# Designing a nanobody against a Flavobacterium four helix bundle protein

Target: MKITLKINADSISAVNKLTHQIVYNSSPDKEVKLVQSICFDLAKKFQKAHQNSIENNNLFNSSKKQTINLKYHEAYALEKMIMLLIQSVNDDLARNSLNKIKDFINQKIA

Starting nanobody (numbered sequentially, not by an antibody scheme): DVQLQASGGGSVQAGGSLRLSCVASQNVSMFLFVGWYRQVPGSQRERVALIILGLTEYAGSVEGRFTISRDNAKNSIYLQMNNLKPEDSAVYYCRAFGTTVYWGQGTQVTVSS

In silico complex, binder last:
Amino acid sequence: MKITLKINADSISAVNKLTHQIVYNSSPDKEVKLVQSICFDLAKKFQKAHQNSIENNNLFNSSKKQTINLKYHEAYALEKMIMLLIQSVNDDLARNSLNKIKDFINQKIA
Amino acid sequence: DVQLQASGGGSVQAGGSLRLSCVASQNVSMFLFVGWYRQVPGSQRERVALIILGLTEYAGSVEGRFTISRDNAKNSIYLQMNNLKPEDSAVYYCRAFGTTVYWGQGTQVTVSS
């Protein structure tokens, strides 16, 4: 099963921050490391998409959307990461973008 | 901040059953993993059962006898333990991973032969 997101630069940046917090936060715990290992490709997808959105030729077009394809386990993990971290996101625009992504994923995988 | 409260331990004869409960202060469906661990004095805690990213894993010694489950309506994680053996005697701990790792307090399970 594949979940396809079409999202703009602001949404990509918001997701990239969340995946960074979970995937790259150092832990000695082997089960935490397992989660981080499983989610590594998810984090790299958003890191690459974020870099694409800030390329010199496209830095000023925040409305342009990119297509990001997620495997089932990546979409599942992203939904949970948003649920876990949404209350710590102070920017209303970012919170709205994250909630829309969470709701979309939930519809596809519920 | 997440609080986990484990209960349901007790004494039972070999072959018996117990159900452990772990109530969370937050919605259990949002954790990246939840699990049950056990510890015998003088040993390290060992993983018993785990739900990780929606997948269930069991230690080989309990597979087919124990079942981990989650009840989102009650914010609870359960361990159903059937066909208990004396070697299952231990302090059982629930655990969850959100932004950090949380442990519940232990609940003692004692299985007499």

All structures and binding effects here are computed predictions, not experimental findings.

## Variant 1

Is binding to the target enhanced by F33V with I52Y?

Prediction: No, diminished, so the starting design remains the parent sequence, the best so far. The mutations shrink a CDR1 side chain and enlarge one in CDR2, but neither design docks reliably enough to show why.

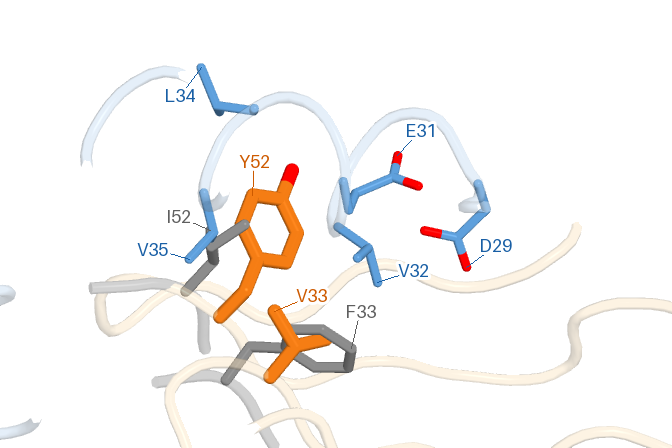
F33V and I52Y near target E31, V32 and V35, with old side chains gray, new ones orange and target residues blue. The close-ups each come from a single predicted structure, whose polar contacts are dashed; the description keeps to bonds found in a majority of the models.

## Variant 2

True or false: compared with the parent sequence, L53P changes binding very little.

Prediction: False; binding deteriorates. Proline could constrain the CDR2 backbone, but with both placements uncertain, the cause is unknown.

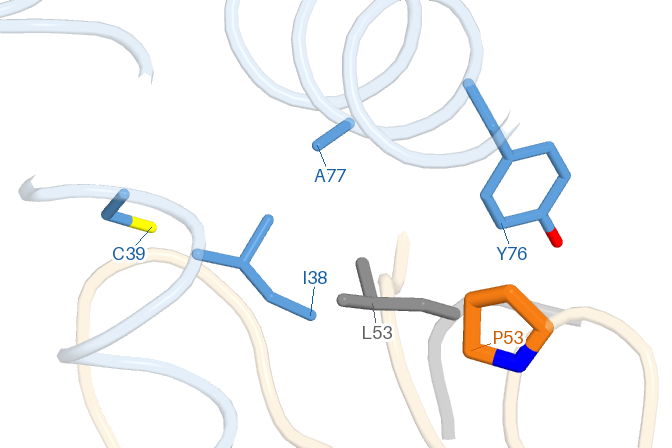
L53P with target I38, C39, Y76 and A77.

## Variant 3

Describe the change in predicted affinity resulting from R95T.

Prediction: Affinity rises, and this variant becomes the parent sequence. The nanobody now adopts a defined position on the target. However, its T95 in CDR3 makes no consistent contact, so the benefit may be indirect.

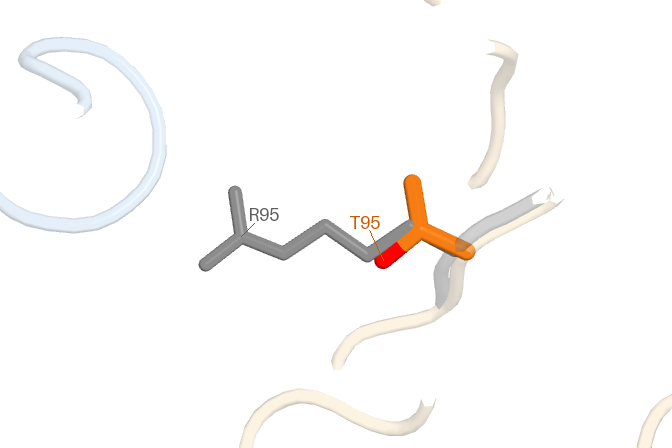
R95T, with the old binder laid onto the new pose and no target residue close enough to draw.

## Variant 4

Is binding enhanced by the F33W variant?

Prediction: No, diminished. In the parent sequence, CDR1's F33 rests against target V32 and V35. With tryptophan, the docking becomes uncertain, perhaps because the larger ring fits these valines poorly.

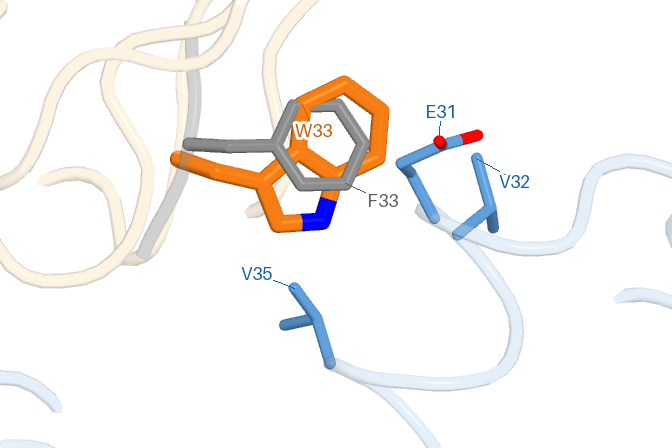
F33W with target E31, V32 and V35.

## Variant 5

True or false: together, L32F, T95R and T99L change binding very little.

Prediction: False; binding improves greatly, and all three mutations enter the parent sequence.

In CDR1, L32 touched target V35, Y76, A77 and K80. Phenylalanine gives up Y76 but adds C39, M81 and L84, plausibly filling a hydrophobic pocket between helices. In CDR3, the restored R95 forms a salt bridge with target D29, while binder R45 loses its own. Binder T99 touched target Q21, I22 and L85 and made a backbone hydrogen bond with V23; leucine instead lies against L84 and L85.

The interface thus appears to shift toward nonpolar helical surface, though no single mutation can take the credit.

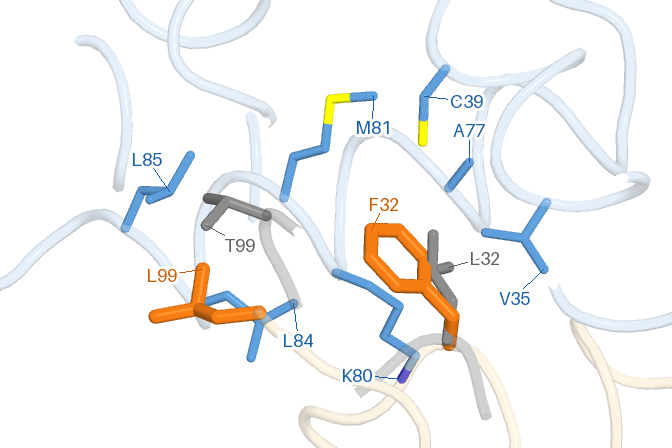
L32F and T99L with target V35, C39, M81, L84 and L85.

## Variant 6

Describe the change in predicted affinity resulting from L55Q, R95K and F97L.

Prediction: Affinity falls. CDR2's L55 leaned on target H73, whereas glutamine only grazes Y72. In CDR3, K95 pairs with target E31 as well as D29, and L97 still meets target V32 and V35. Binder F33 loses target V32. Poorer packing may outweigh the added salt bridge.

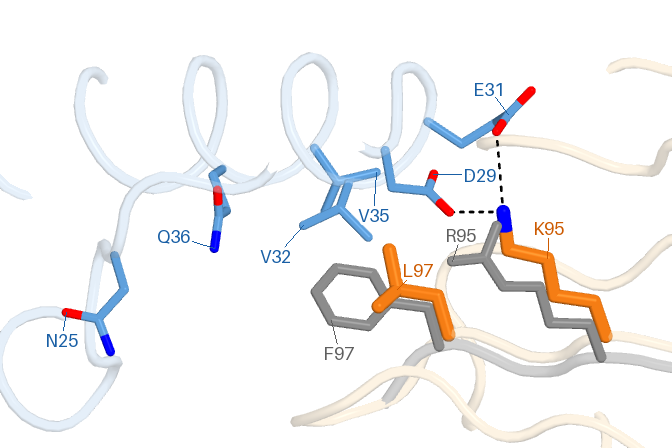
F97L and R95K with target D29, E31, V32 and V35.

## Variant 7

Is binding enhanced by I52F with L55Y?

Prediction: No, greatly diminished. These CDR2 residues contacted target V35 and H73, respectively. With aromatic rings at both, no dependable complex emerges, suggesting that one or both are too bulky.

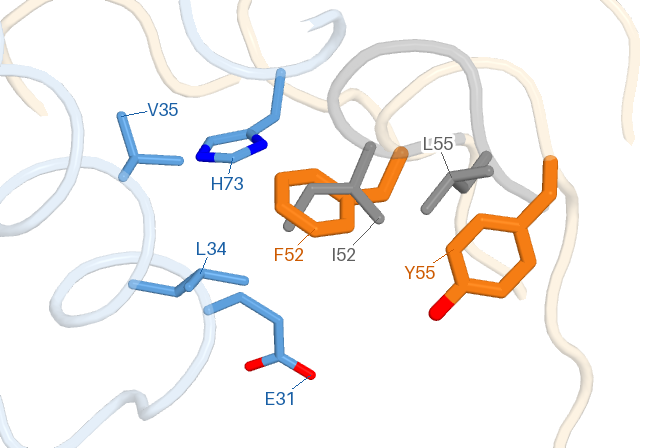
I52F and L55Y with target L34, V35 and H73.

## Variant 8

True or false: L50Y changes binding very little.

Prediction: False; binding deteriorates sharply. Tyrosine at this CDR2 position touches target E31 just as leucine did, and binder R47 and I52 join it there. These contacts do not explain the loss.

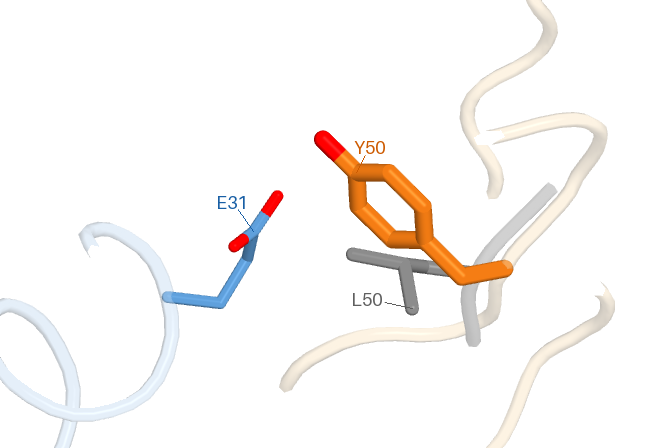
L50Y with target E31.

## Variant 9

Describe the change in predicted affinity resulting from M30N and I52D.

Prediction: Affinity falls steeply, and the nanobody has no settled placement. CDR1's M30 covered target M83 and L84, while CDR2's I52 met target V35. Polar replacements probably pay to shed water there without gaining hydrogen-bonding partners.

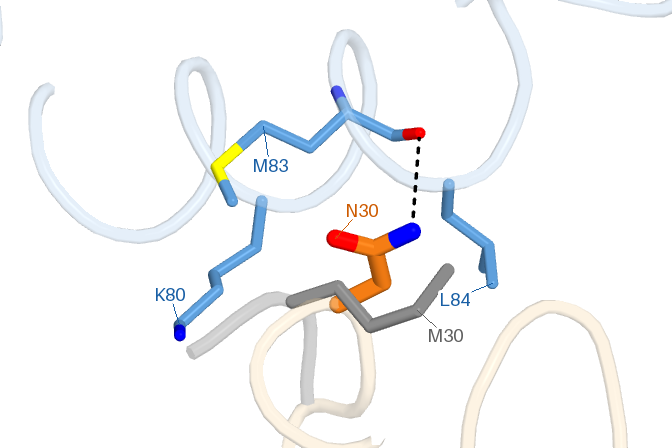
M30N with target K80, M83 and L84.

## Variant 10

Is binding enhanced by S29E with F32W?

Prediction: No, diminished. In CDR1, E29 keeps serine's backbone hydrogen bond to target K80 but adds no salt bridge, and W32 touches the same pocket residues as phenylalanine. The contacts reveal no clear cause.

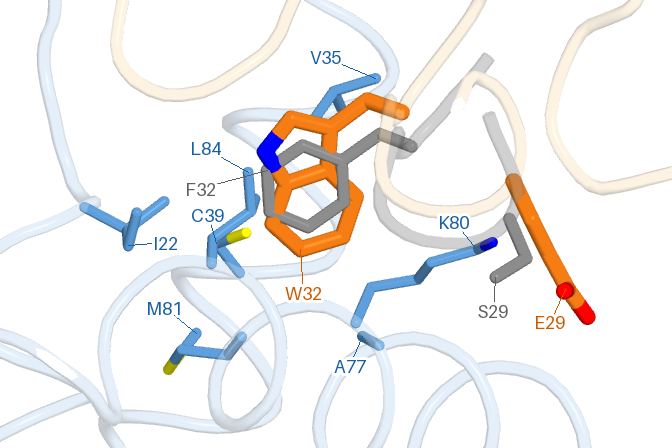
F32W and S29E with target V35, C39, K80 and M81.

## Variant 11

True or false: together, S29Y, F31L and L50A change binding very little.

Prediction: False; binding deteriorates sharply, and the docking becomes unreliable. Binder S29 hydrogen-bonded through the backbone to target K80, F31 only brushed that lysine, and L50 touched target E31. Altered CDR1 shape or lost CDR2 packing could be responsible.

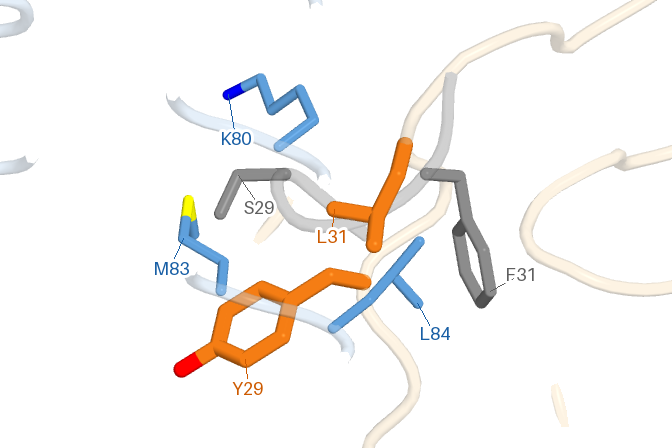
F31L and S29Y with target K80, M83 and L84.

## Variant 12

Describe the change in predicted affinity resulting from M30F, G54P and G98A.

Prediction: Affinity falls steeply, leaving no trustworthy structure. A rigid ring replaces the flexible methionine that lay on target M83 and L84. The glycines in CDR2 and CDR3 only skimmed target Y76 and L84, respectively, but may permit loop shapes that other residues resist.

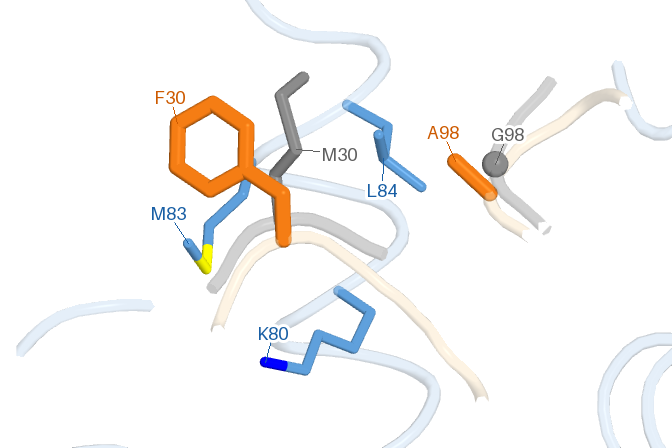
M30F and G98A with target K80, M83 and L84.

## Variant 13

Is binding enhanced by the F32Q variant?

Prediction: No, greatly diminished. Binder F32 sat among target V35, C39, A77, K80, M81 and L84. A polar amide here is enough to leave the docking unresolved, which suggests that this hydrophobic contact anchors the interface.

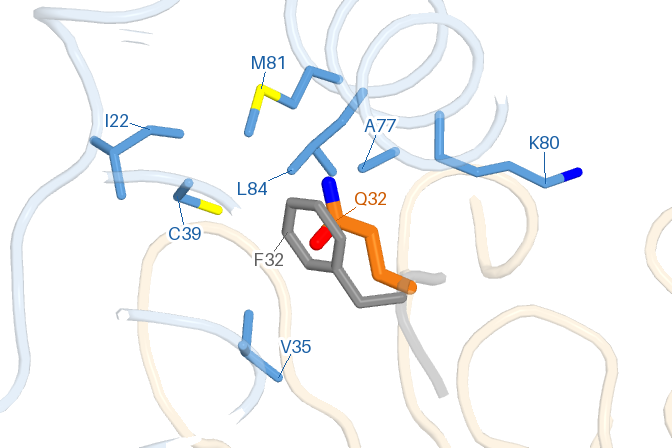
F32Q with target V35, C39, A77, M81 and L84.

## Variant 14

True or false: G98S changes binding very little.

Prediction: False; binding deteriorates. Serine presses on target L84, which glycine scarcely reached, but the neighboring binder L99 loses that contact. Even a small side chain may displace a better partner in CDR3, and gains elsewhere at target H73 and Y76 do not compensate.

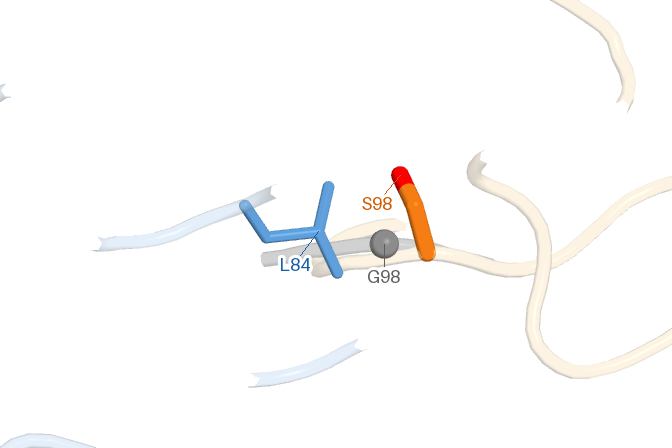
G98S with target L84.

## Variant 15

Describe the change in predicted affinity resulting from F32I and L99I.

Prediction: Affinity falls steeply, with no convincing placement. Binder F32 occupied the pocket by target M81, and L99 lay against target L84 and L85. Isoleucine is also hydrophobic but branches close to the backbone, so shape probably matters at one or both sites.

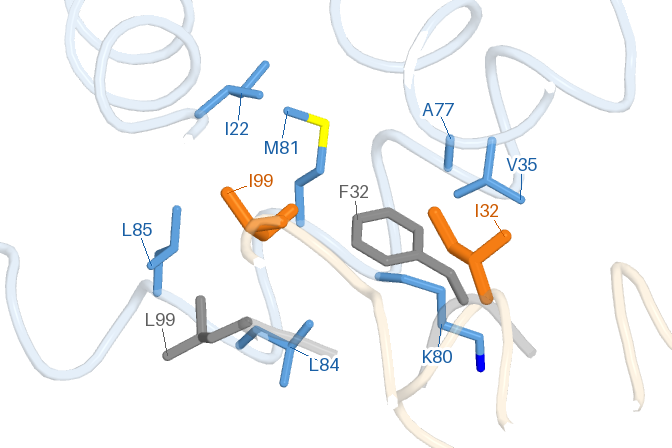
F32I and L99I with target V35, M81, L84 and L85.

## Variant 16

Is binding enhanced by the combination of N27R, F33D and F97M?

Prediction: No, greatly diminished, and the complex is ill-defined. CDR1's N27 had no lasting contact, but binder F33 and F97 both covered target V32 and V35. Removing both rings may leave that patch poorly covered, and D33 could repel target E31, which F33 also touched.

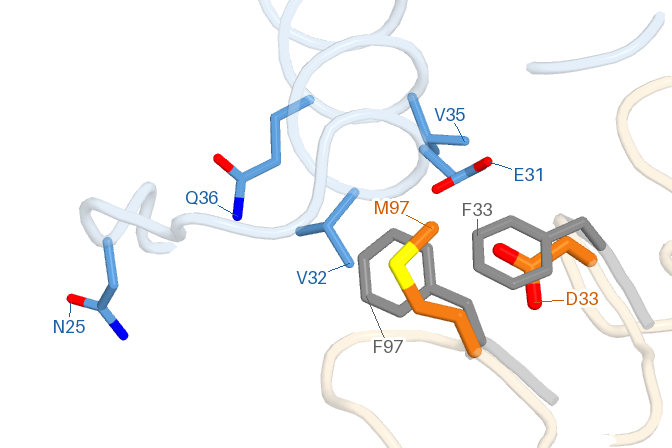
F97M and F33D with target E31, V32, V35 and Q36.

## Variant 17

True or false: G54Y with L99R changes binding very little.

Prediction: False; binding deteriorates sharply. CDR2's Y54 gains packing against target Y72, H73 and Y76. However, R99 only skims target L84, L85 and S88, and binder R70 comes near the like-charged target K80. Lost hydrophobic packing and repulsion may outweigh the gain.

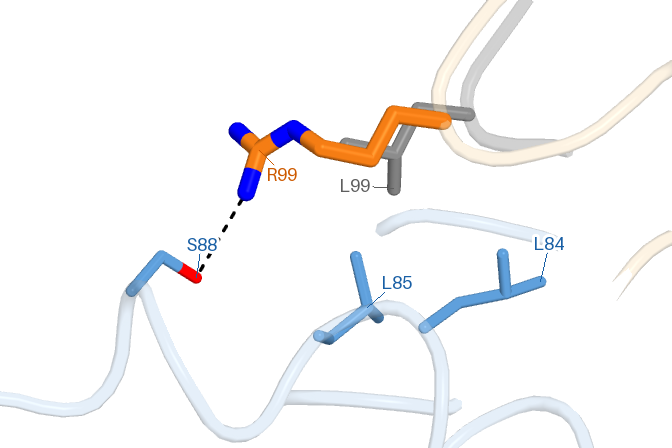
L99R with target L84, L85 and S88.

## Variant 18

Describe the change in predicted affinity resulting from S29D, I52H and F97L.

Prediction: Affinity falls steeply. Binder D29 adds a salt bridge to target K80, and L97 keeps target V32 and V35 while adding E31. But H52 loses isoleucine's contact with target V35, and binder F32 slips away from target C39, M81 and L84. Loosening that anchor probably costs more than the charge pair returns.

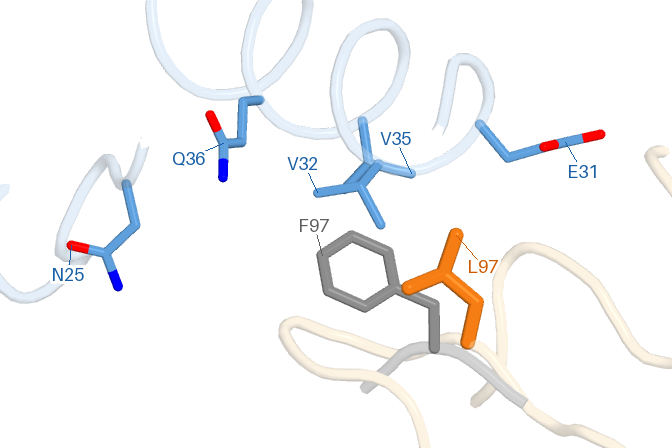
F97L with target E31, V32, V35 and Q36.

## Variant 19

Is binding enhanced by S29D with L55A?

Prediction: Yes, enhanced, and both mutations are kept. Binder D29 retains the backbone hydrogen bond to target K80 and adds a salt bridge, despite sitting near the acidic target E79. Binder A55 gives up leucine's contact with target H73, while framework Y37 gains a hydrogen bond to target E31. The charge pair may help now that F32 stays seated, but neither mutation is tested alone.

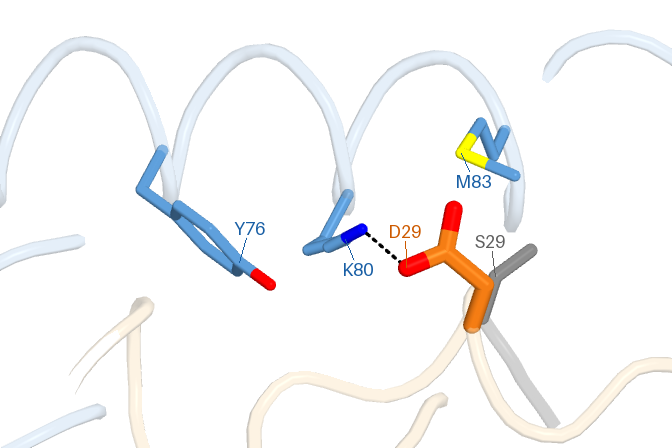
S29D with target Y76, K80 and M83.

## The best design

Variant 19 is the best overall, with a confidently modelled interface and far better predicted binding than the start. Its net mutations are S29D, L32F, L55A and T99L.

Final sequence: DVQLQASGGGSVQAGGSLRLSCVASQNVDMFFFVGWYRQVPGSQRERVALIILGATEYAGSVEGRFTISRDNAKNSIYLQMNNLKPEDSAVYYCRAFGLTVYWGQGTQVTVSS

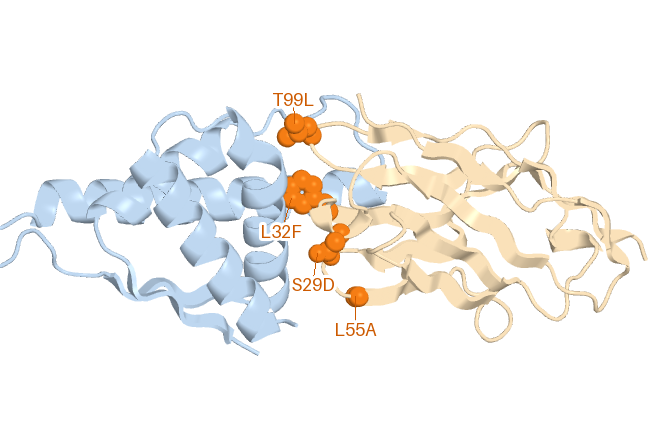
The final complex, with the target pale blue, the binder pale orange and side chains that differ from the start as orange spheres.

## What this target wants

The predictions favor well-fitted hydrophobic side chains on the target's helices. Central is phenylalanine at binder position 32, among target V35, C39, A77, K80, M81 and L84. Binder F33, I52 and F97 cluster around target V35, while M30 and L99 cover the target's M83–L85 stretch. Binder L50 meets target E31, and L53 meets target Y76 and A77.

Around this core, the favored design pairs binder D29 with target K80, binder R95 with target D29, and binder Y37 with target E31. Contact with target H73 appears dispensable.

The predictions disfavor glutamine at binder position 32, tryptophan at 33, tyrosine at 50, proline at 53 and serine in place of G98. Evidence from combined mutations, which is less direct, also argues against polar or charged residues at 30, 33, 52 and 99, and aromatic rings at 52. Added contacts are not expected to pay if they disturb the hydrophobic core.